# Substitutions in an antibody Fv against a Synechococcales UPF0033 protein

The starting design was an antibody Fv, modelled against a UPF0033 domain-containing protein from Synechococcales. Its VH lay mostly over loops of the target, while its VL met helical residues. Every structure and every effect on binding described here came from computation, not measurement.

Target sequence, possibly one domain of the protein: MAVDKGVDEKVDGPESQRQVDPEASVDLRGTPCPVNFIRSRLKLETIAPGAWLQVDLDGGEPERMVSEGLRSEGHWVESSPLQNPISAAEAPAAVRLLIRRDGA

Starting design: VH: QVQLVQSGAEVKKPGASVKVSCKAFGYTFTLLSIHWVRQAPGQGLEWVGWIYPKNGATNYAQKFQGRVTMTRDTSISTAYMELSRLRSDDTAVYYCARRYDGPEGLGIWGQGTMVTVSS VL: DIQMTQSPSSVSASVGDRVTIACRASESIQIDLNWYQQRPGKAPQLLIYAASNLASGVPSRFSGSGSGTDFTLTINSLQPEDFATYYCQQEDGPSRTFGGGTKLEIK

Folding the sequences together gives this model.
């Protein structure tokens, strides 16, 4: 869920623009699985349900395992590269997750 | 410019309640939690809790559970902290604060509200 | 609840000195540690977040270090305006516990 910044007549218009201002962030690049997942989950517990956490991670297995783990617990997870990969087939070296804490 | 402006000083008797307001300016009020921190005269800082204005979710320090209620009115961008069953050791300056944009820490503070509890 | 212990409770130093203030957590808080400066009669101001990052506008003479349970705030060339009380605060758990404070007095 994106937080709408300000109100004008066209906020919910034809193109939804995500405006996320994370309540917390943690840099877990270089942190191995499953410690990166455990720390992400613990950090999520420090913010309100419906609020967003930013997590920076290594690409590849760390990204996949943390994203899948958090989604399986009901959280919404969006991933984007922090650094563009050299080719489309290559995973990015680092990613940024934006995680919305589940309200349940 | 982002700022938090609090209500004025209060003098209360033991057993009463007090409700302090914190009005937000210069940003979208619903995006970030408002924290409440108090400081008794000559003493250190004590975290009271936070409220997330988008949905009203709260988290209170254990010491205040059962006596504090945090609310907000999103139509006027204002957070409130109500403390009930006041006693003399609740005399303190009460601050509201917000996290800085992006990373950690309470970077934006209100001016503080002195609450005096005396018989 | 995570307890935060600061030491010393007060320190006197001269302009130009290097001052170190310690903060210890009762259990690991990773790097989720902030430092605040409070001048008399004023609201606190954020100095350091995530153990070692300077907040916007904070002079480079301030630095933070540590992880786990032991953290340090260092002021490398003490200035007259640094007379204040300094607080650490953990953000690792659901509570946001502050240390008891360190009052810095300039000789």
């Amino acid at each position: 869920m994106a937080v709408d910044k300000g109100v004008d007549e066209k906020v919910d218009g034809p193109e939804s623009q995500r405006q996320v201002d994370p309540e917390a962030s943690v840099d877990l690049r270089g942190t191995p699985c499953p410690v990166n997942f455990i720390r992400s989950r613990l950090k999520l517990e420090t913010i309100a349900p419906g609020a967003w956490l930013q997590v920076d991670l290594d690409g590849g297995e760390p990204e996949r395992m943390v994203s899948e783990g958090l989604r399986s617990e009901g959280h919404w997870v969006e991933s984007s590269p922090l650094q563009n990969p050299i080719s489309a087939a290559e995973a990015p070296a680092a990613v940024r997750l934006l995680i919305r804490r589940d309200g349940a | 410019q982002v700022q938090l402006v609090q209500s004025g000083a209060e003098v209360k008797k033991p057993g009463a309640s007090v409700k302090v307001s914190c009005k937000a300016f210069g940003y979208t009020f619903t995006l970030l939690s408002i924290h409440w921190v108090r400081q008794a005269p000559g003493q250190g800082l004590e975290w009271v809790g936070w409220i997330y204005p988008k949905n009203g979710a709260t988290n209170y320090a254990q010491k205040f559970q059962g006596r504090v209620t945090m609310t907000r009115d999103t139509s006027i961008s204002t957070a409130y902290m109500e403390l009930s069953r006041l006693r003399s050791d609740d005399t303190a300056v009460y601050y509201c604060a917000r996290r800085y944009d992006g990373p950690e820490g309470l970077g934006i503070w209100g001016q503080g509200t002195m609450v005096t509890v005396s018989s | 609840d995570i307890q935060m212990t600061q030491s010393p409770s007060s320190v006197s130093a001269s302009v130009g000195d290097r001052v170190t203030i310690a903060c210890r957590a009762s259990e690991s808080i990773q790097i989720d540690l902030n430092w605040y400066q409070q001048r008399p009669g004023k609201a606190p101001q954020l100095l350091i977040y995530a153990a070692s990052n300077l907040a916007s506008g904070v002079p480079s003479r301030f630095s933070g270090s540590g992880s786990g349970t032991d953290f340090t705030l260092t002021i490398n060339s003490l200035q007259p305006e640094d007379f204040a009380t300094y607080y650490c605060q953990q953000e690792d758990g659901p509570s946001r516990t502050f240390g008891g404070g360190t009052k810095l007095e300039i000789k």

Numbering runs sequentially along each chain, rather than by an antibody scheme, and VH or VL marks a binder residue.

The target's D21 and E23 formed an acidic patch. VH L32 lay against both, VH S33 and R99 hydrogen-bonded to E23, and VH D101 held a like charge near D21. Along a largely nonpolar stretch, VH W50 covered target I47 and A48, VH Y52 rested on target A48, G50 and A51, and VH N55 hydrogen-bonded to the backbone of target P49.

Target K43 formed salt bridges with VL D32 and VH E104, and the latter also hydrogen-bonded to the backbone of target S25. VL Q30 leaned on target R39, and VL R96 hydrogen-bonded to the backbone of target T46.

## VH Y52→M, R99→N and G102→V

The first design combined VH Y52→M, R99→N and G102→V, and by the model it was far less likely to bind than the start. It could not be placed reliably on the target, so only the old contacts offered clues.

Methionine removed the CDR-H2 ring that had covered target A48, G50 and A51. In CDR-H3, asparagine replaced a long, positive side chain beside target E23, and valine added bulk where glycine had grazed target D21 and P22. Any of these could have been responsible. The start remained the working design.

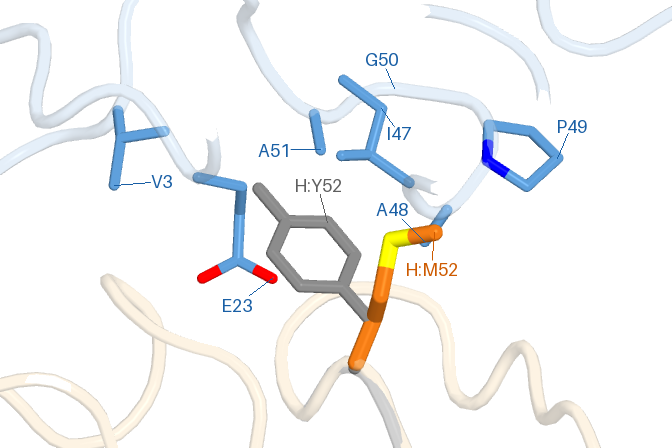
VH Y52→M laid onto the earlier pose near target A48, G50 and A51, with the old side chain in gray, the new one in orange and target residues in blue. Here and below, any dashes link polar atoms that lie close in one sampled model; the discussion ignores those that don't recur across predictions.

## VH L31→D and D101→F with VL Q30→L

Together, VH L31→D, VH D101→F and VL Q30→L were predicted to be tolerated, with no clear gain or loss. The aspartate at VH 31 only brushed target D21 and E23, as leucine had. Phenylalanine at VH 101 removed the like charge and lay against target E9 and D21, while leucine at VL 30 stayed on target R39.

The binder also shifted, and VH E104 lost its salt bridge to target K43. Gains and losses may have cancelled, or each may have been small. None of the substitutions was kept.

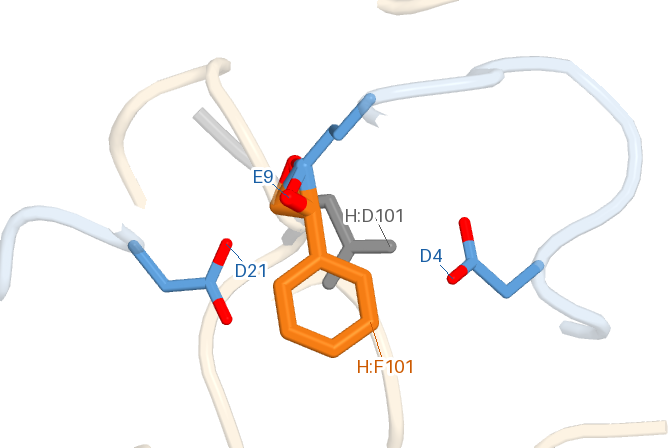
VH D101→F near target D4, E9 and D21, with the old binder laid onto the new pose.

## VH Y100→Q

With VH Y100→Q alone, the modelled interface improved. Neither tyrosine nor glutamine at this CDR-H3 position touched the target consistently, and the one change seen elsewhere was the loss of the salt bridge between VH E104 and target K43.

The contacts therefore did not explain the gain, although an effect on the shape of the loop was possible. This became the working design.

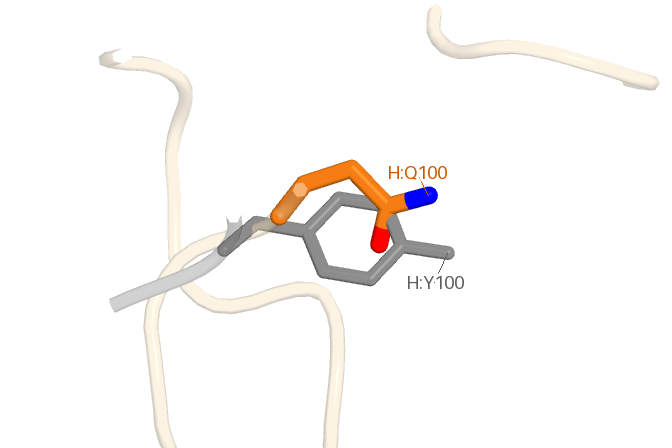
VH Y100→Q, with no target residue close enough to be drawn.

## VH L32→R and Y52→W

Pairing VH L32→R with Y52→W left the Fv about as likely to bind as the working design, by the model. In CDR-H1, leucine had rested on target D21 and E23, whereas arginine lay along D21 and formed a salt bridge with it. Tryptophan retained tyrosine's contacts with target A48, G50 and A51 and also reached E23.

Although a positive charge suited the acidic patch, the added contacts brought no net benefit, and the pair was not carried forward.

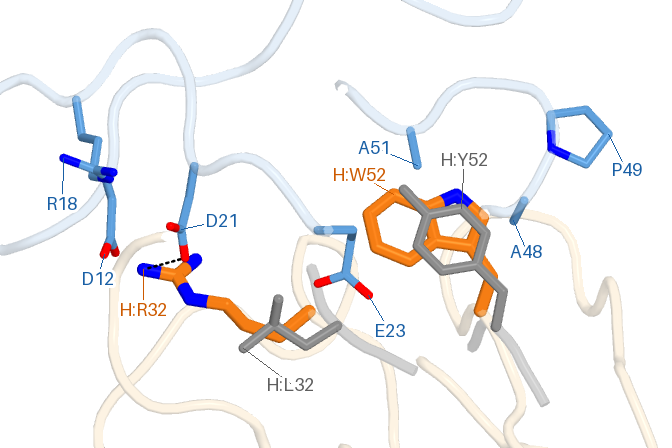
VH Y52→W and L32→R, shown with target residues including D21, E23, A48 and A51.

## VH Y52→W with VL E91→I

The modelled interface deteriorated sharply when VH Y52→W came with VL E91→I. No dependable binding arrangement emerged. VL E91, in CDR-L3, had made a backbone hydrogen bond to target K43, and a branched, nonpolar isoleucine might have disturbed that geometry or removed a helpful negative charge.

Equally, the larger ring at VH 52 might have fitted poorly over target A48, G50 and A51. This design could not separate the two possibilities and was set aside.

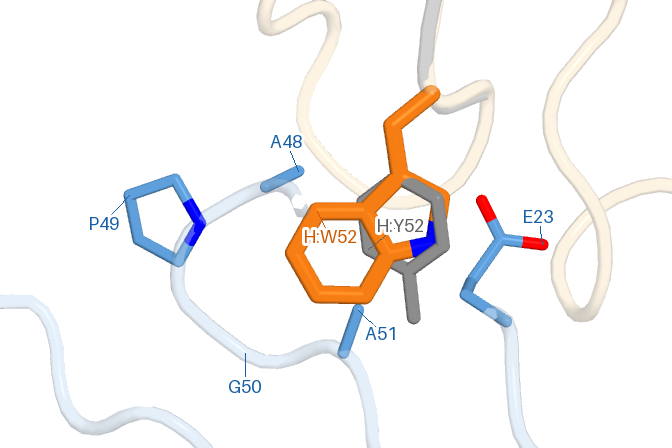
VH Y52→W laid onto the earlier pose, beside target E23 and A48 to A51.

## VH Y52→W

On its own, VH Y52→W was predicted to be severely damaging, and the working design kept its tyrosine. The Fv no longer had a well-defined position on the target. Target A48, G50 and A51 have little or no side chain, so the surface they formed may have matched tyrosine more closely than the bulkier indole.

Size could not have been an absolute barrier, because the same tryptophan had been tolerated alongside VH L32→R. That comparison suggested that the arginine had compensated, perhaps through its salt bridge to target D21.

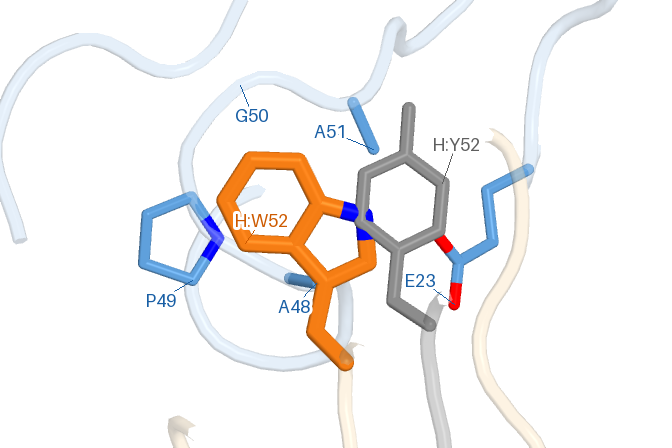
VH Y52→W with target E23, A48, P49, G50 and A51.

## VL Q30→D

VL Q30→D made the Fv less likely to bind, by the model. Glutamine in CDR-L1 had lain against target R39, and aspartate preserved that contact while adding a salt bridge.

The contacts did not account for the decline. One possibility was that the new ion pair failed to repay the cost of drawing water away from the charges. The substitution was dropped.

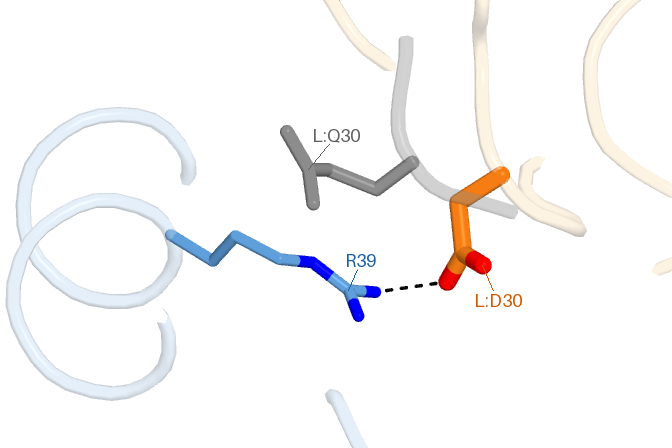
VL Q30→D beside target R39.

## VH L32→F and R99→F

Introducing VH L32→F and R99→F caused the modelled interface to deteriorate greatly, leaving no trustworthy placement. In the working design, VH L32 had touched target D21 and E23, and VH R99 had lain against E23.

Two bulky nonpolar rings offered those carboxylates neither a countercharge nor a side-chain hydrogen bond, which plausibly explained the loss. The share of each was unknown, and neither was retained.

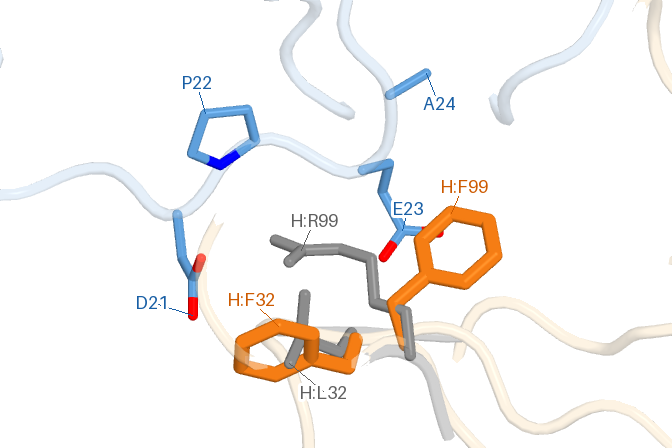
VH R99→F and L32→F laid onto the earlier pose, near target D21, P22, E23 and A24.

## VH Y52→W, D101→S and G107→A

A design carrying VH Y52→W, D101→S and G107→A was, by the model, much less likely to bind, and its position on the target was uncertain. In the working design, neither VH D101 nor VH G107 had a lasting target contact, whereas VH Y52 covered target A48, G50 and A51.

Since the tryptophan alone had produced a large loss, it was probably enough to explain this one, and little could be learned about the two CDR-H3 substitutions. The working design stood.

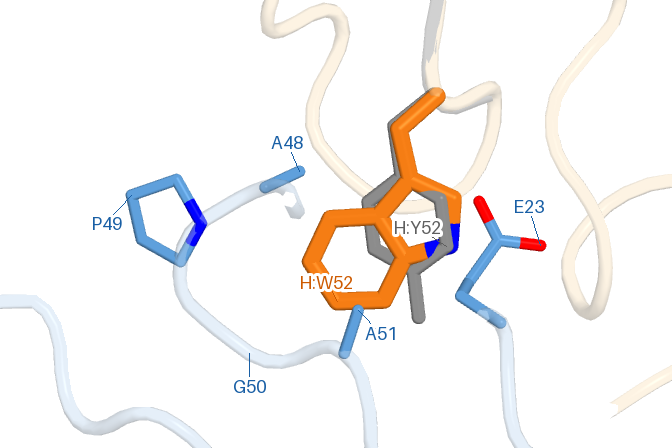
VH Y52→W superimposed on the earlier pose, with target E23 and A48 to A51.

## VH D101→S and E104→M

The combination of VH D101→S and E104→M was predicted to be advantageous. Neither acidic residue had been in steady contact with the target in the working design. Serine now hydrogen-bonded to target D21, while methionine still found no regular partner. Elsewhere, VH T28 gained a hydrogen bond to target Q19, and VH L31 settled against the same residue.

Removing two negative charges from CDR-H3 may have eased its approach to the acidic patch, although neither substitution was tested alone. Both entered the working design, joining VH Y100→Q.

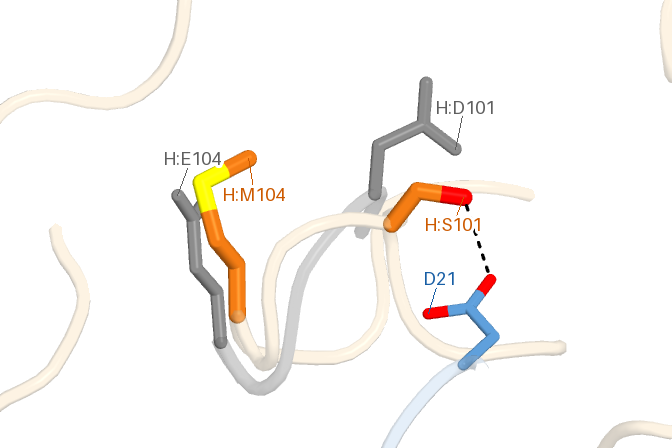
VH D101→S and E104→M, shown with target D21.

## VH L31→D and Y52→K

With VH L31→D and Y52→K, the modelled interface deteriorated badly. The Fv could not be positioned with confidence. VH L31 had been resting on target Q19, while VH Y52 had covered target A48, G50 and A51 and hydrogen-bonded to the G50 backbone.

Lysine replaced that flat ring with a flexible, charged chain over a mostly nonpolar surface. It seemed the likelier cause, since VH L31→D had been tolerated earlier, though in a different combination and before the Q19 contact formed. Both were discarded.

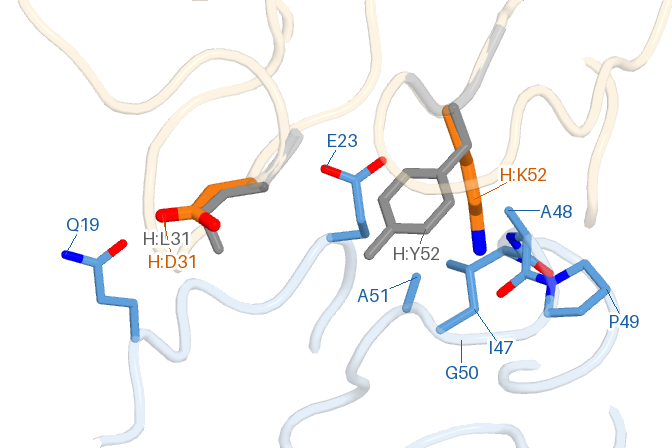
VH Y52→K and L31→D laid onto the earlier pose, near target Q19, E23 and I47 to A51.

## VH S101→R with VL E91→Y and R96→G

Taken together, VH S101→R, VL E91→Y and VL R96→G were predicted to be highly damaging, and they yielded no reliable complex. Each replaced residue had made a hydrogen bond: VH S101 to target D21, VL E91 a backbone bond to target K43, and VL R96 to the backbone of target T46.

Arginine matched the charge of target D21 but may have been too large for the space, and glycine removed a side chain while possibly loosening CDR-L3. The cause could not be narrowed down, and the working design was unchanged.

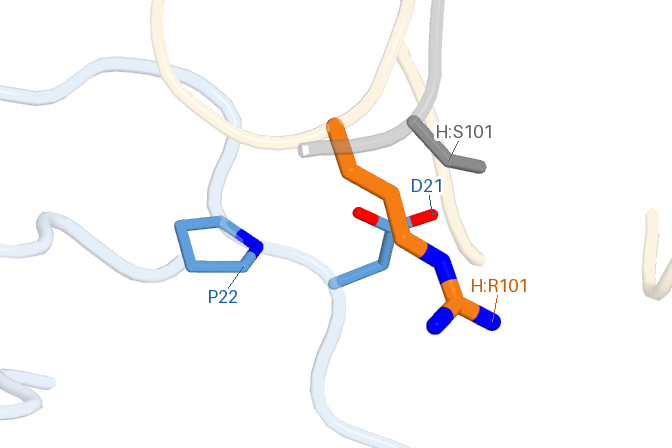
VH S101→R laid onto the earlier pose, next to target D21 and P22.

## VH W50→N with VL D32→Q

By the model, VH W50→N with VL D32→Q left the Fv far less likely to bind. Its placement was too uncertain to show new contacts. A small, polar asparagine was unlikely to cover target I47 and A48 as tryptophan had, and neutral glutamine could not preserve the salt bridge from VL D32 to target K43.

Two separate parts of the interface were thus altered at once, and either might have accounted for the result. Neither substitution was adopted.

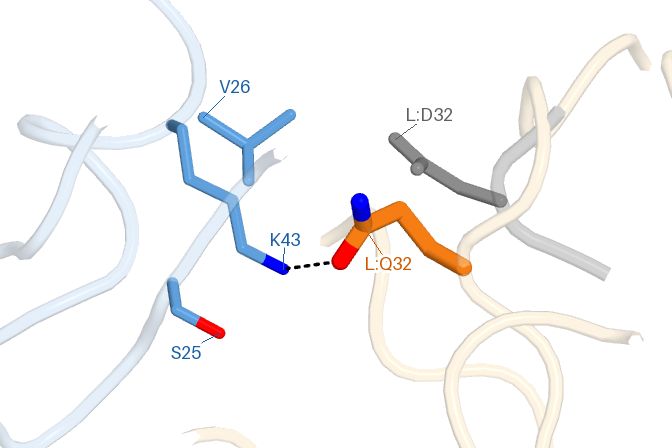
VL D32→Q with target S25, V26 and K43.

## VH L31→T, L32→R and W50→F

The modelled interface improved with VH L31→T, L32→R and W50→F. At VH 31, leucine's contact with target Q19 gave way to a hydrogen bond from threonine to target D21. At VH 32, arginine exchanged leucine's contacts with target D21 and E23 for packing and a salt bridge at D21. Phenylalanine covered target I47 and A48, as tryptophan had.

The binder shifted, so that VH Y52 reached target E23 but lost its packing and hydrogen bond at G50, and VH T28 let go of target Q19. Better polar partners for D21 plausibly outweighed these losses, though no single substitution could be credited. All three joined the working design.

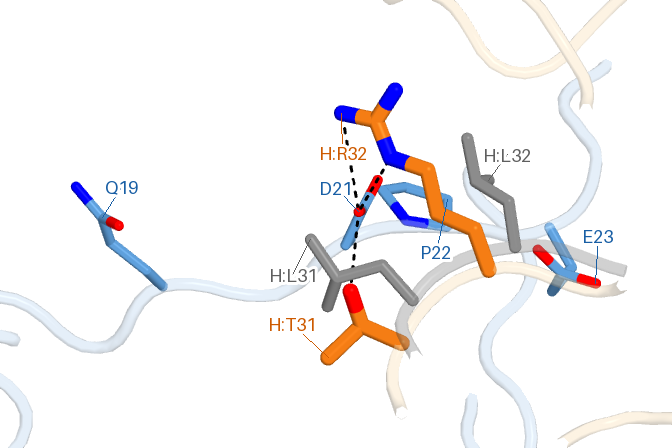
VH L32→R and L31→T beside target Q19, D21, P22 and E23.

## VL D32→I

The single substitution VL D32→I was predicted to be very damaging, and no convincing placement remained. The CDR-L1 aspartate had formed a salt bridge with target K43, which isoleucine could not make.

Leaving that lysine facing a nonpolar side chain probably removed an important anchor. The same lost charge may have contributed to the earlier result with VL D32→Q. The aspartate was kept.

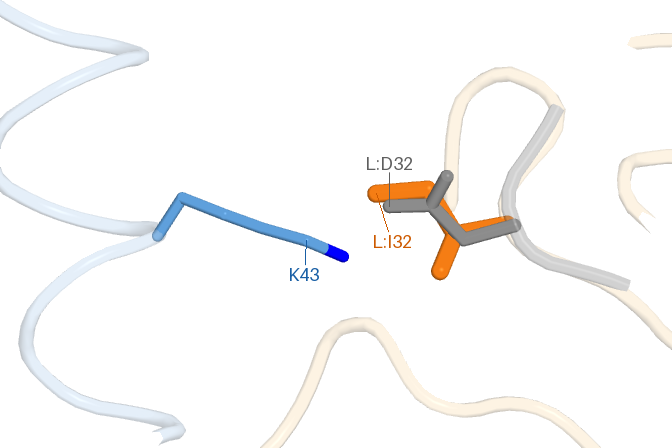
VL D32→I laid onto the earlier pose, beside target K43.

## The final design and what the predictions favored

The best design overall carried VH L31→T, L32→R, W50→F, Y100→Q, D101→S and E104→M, with VL unchanged. By the model it was far more likely to bind than the start, and its interface was predicted with confidence.

Final design: VH: QVQLVQSGAEVKKPGASVKVSCKAFGYTFTTRSIHWVRQAPGQGLEWVGFIYPKNGATNYAQKFQGRVTMTRDTSISTAYMELSRLRSDDTAVYYCARRQSGPMGLGIWGQGTMVTVSS VL: DIQMTQSPSSVSASVGDRVTIACRASESIQIDLNWYQQRPGKAPQLLIYAASNLASGVPSRFSGSGSGTDFTLTINSLQPEDFATYYCQQEDGPSRTFGGGTKLEIK

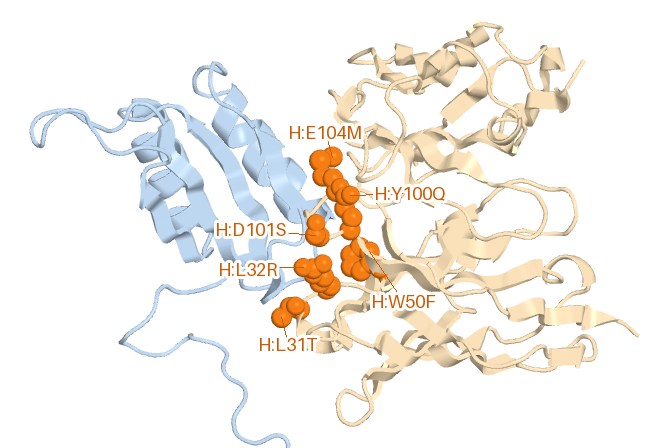
The whole final complex, with the target in pale blue, the binder in pale orange and side chains that differ from the start as orange spheres.

Around target D21 and E23, the predictions favored positive charges and hydrogen-bond donors. VH T31 and R32 engaged D21, VH S33 hydrogen-bonded to E23, and VH R99 formed salt bridges with both while hydrogen-bonding to the backbone of target D21 and P22. A less acidic CDR-H3 was preferred, as was glutamine over tyrosine at VH 100, for reasons the contacts did not reveal. Nearby, VH P103 rested on target A24 and S25.

Along target I47 to A51, they favored aromatic side chains: phenylalanine or tryptophan at VH 50 and tyrosine at VH 52, with VH N55 bonding to the backbone of target P49. On the helical side, they favored aspartate at VL 32 opposite target K43, supported by the backbone hydrogen bond of VL E91, along with glutamine at VL 30 against target R39 and arginine at VL 96 against target T46.

The clearest things to avoid, each predicted to be damaging on its own, were isoleucine at VL 32, tryptophan at VH 52 without arginine at VH 32, and, less severely, aspartate at VL 30. Designs that lost VH R99, VL E91, VL R96 or the ring at VH 50 or 52 also fared much worse in the predictions, although those changes were only tried in combination.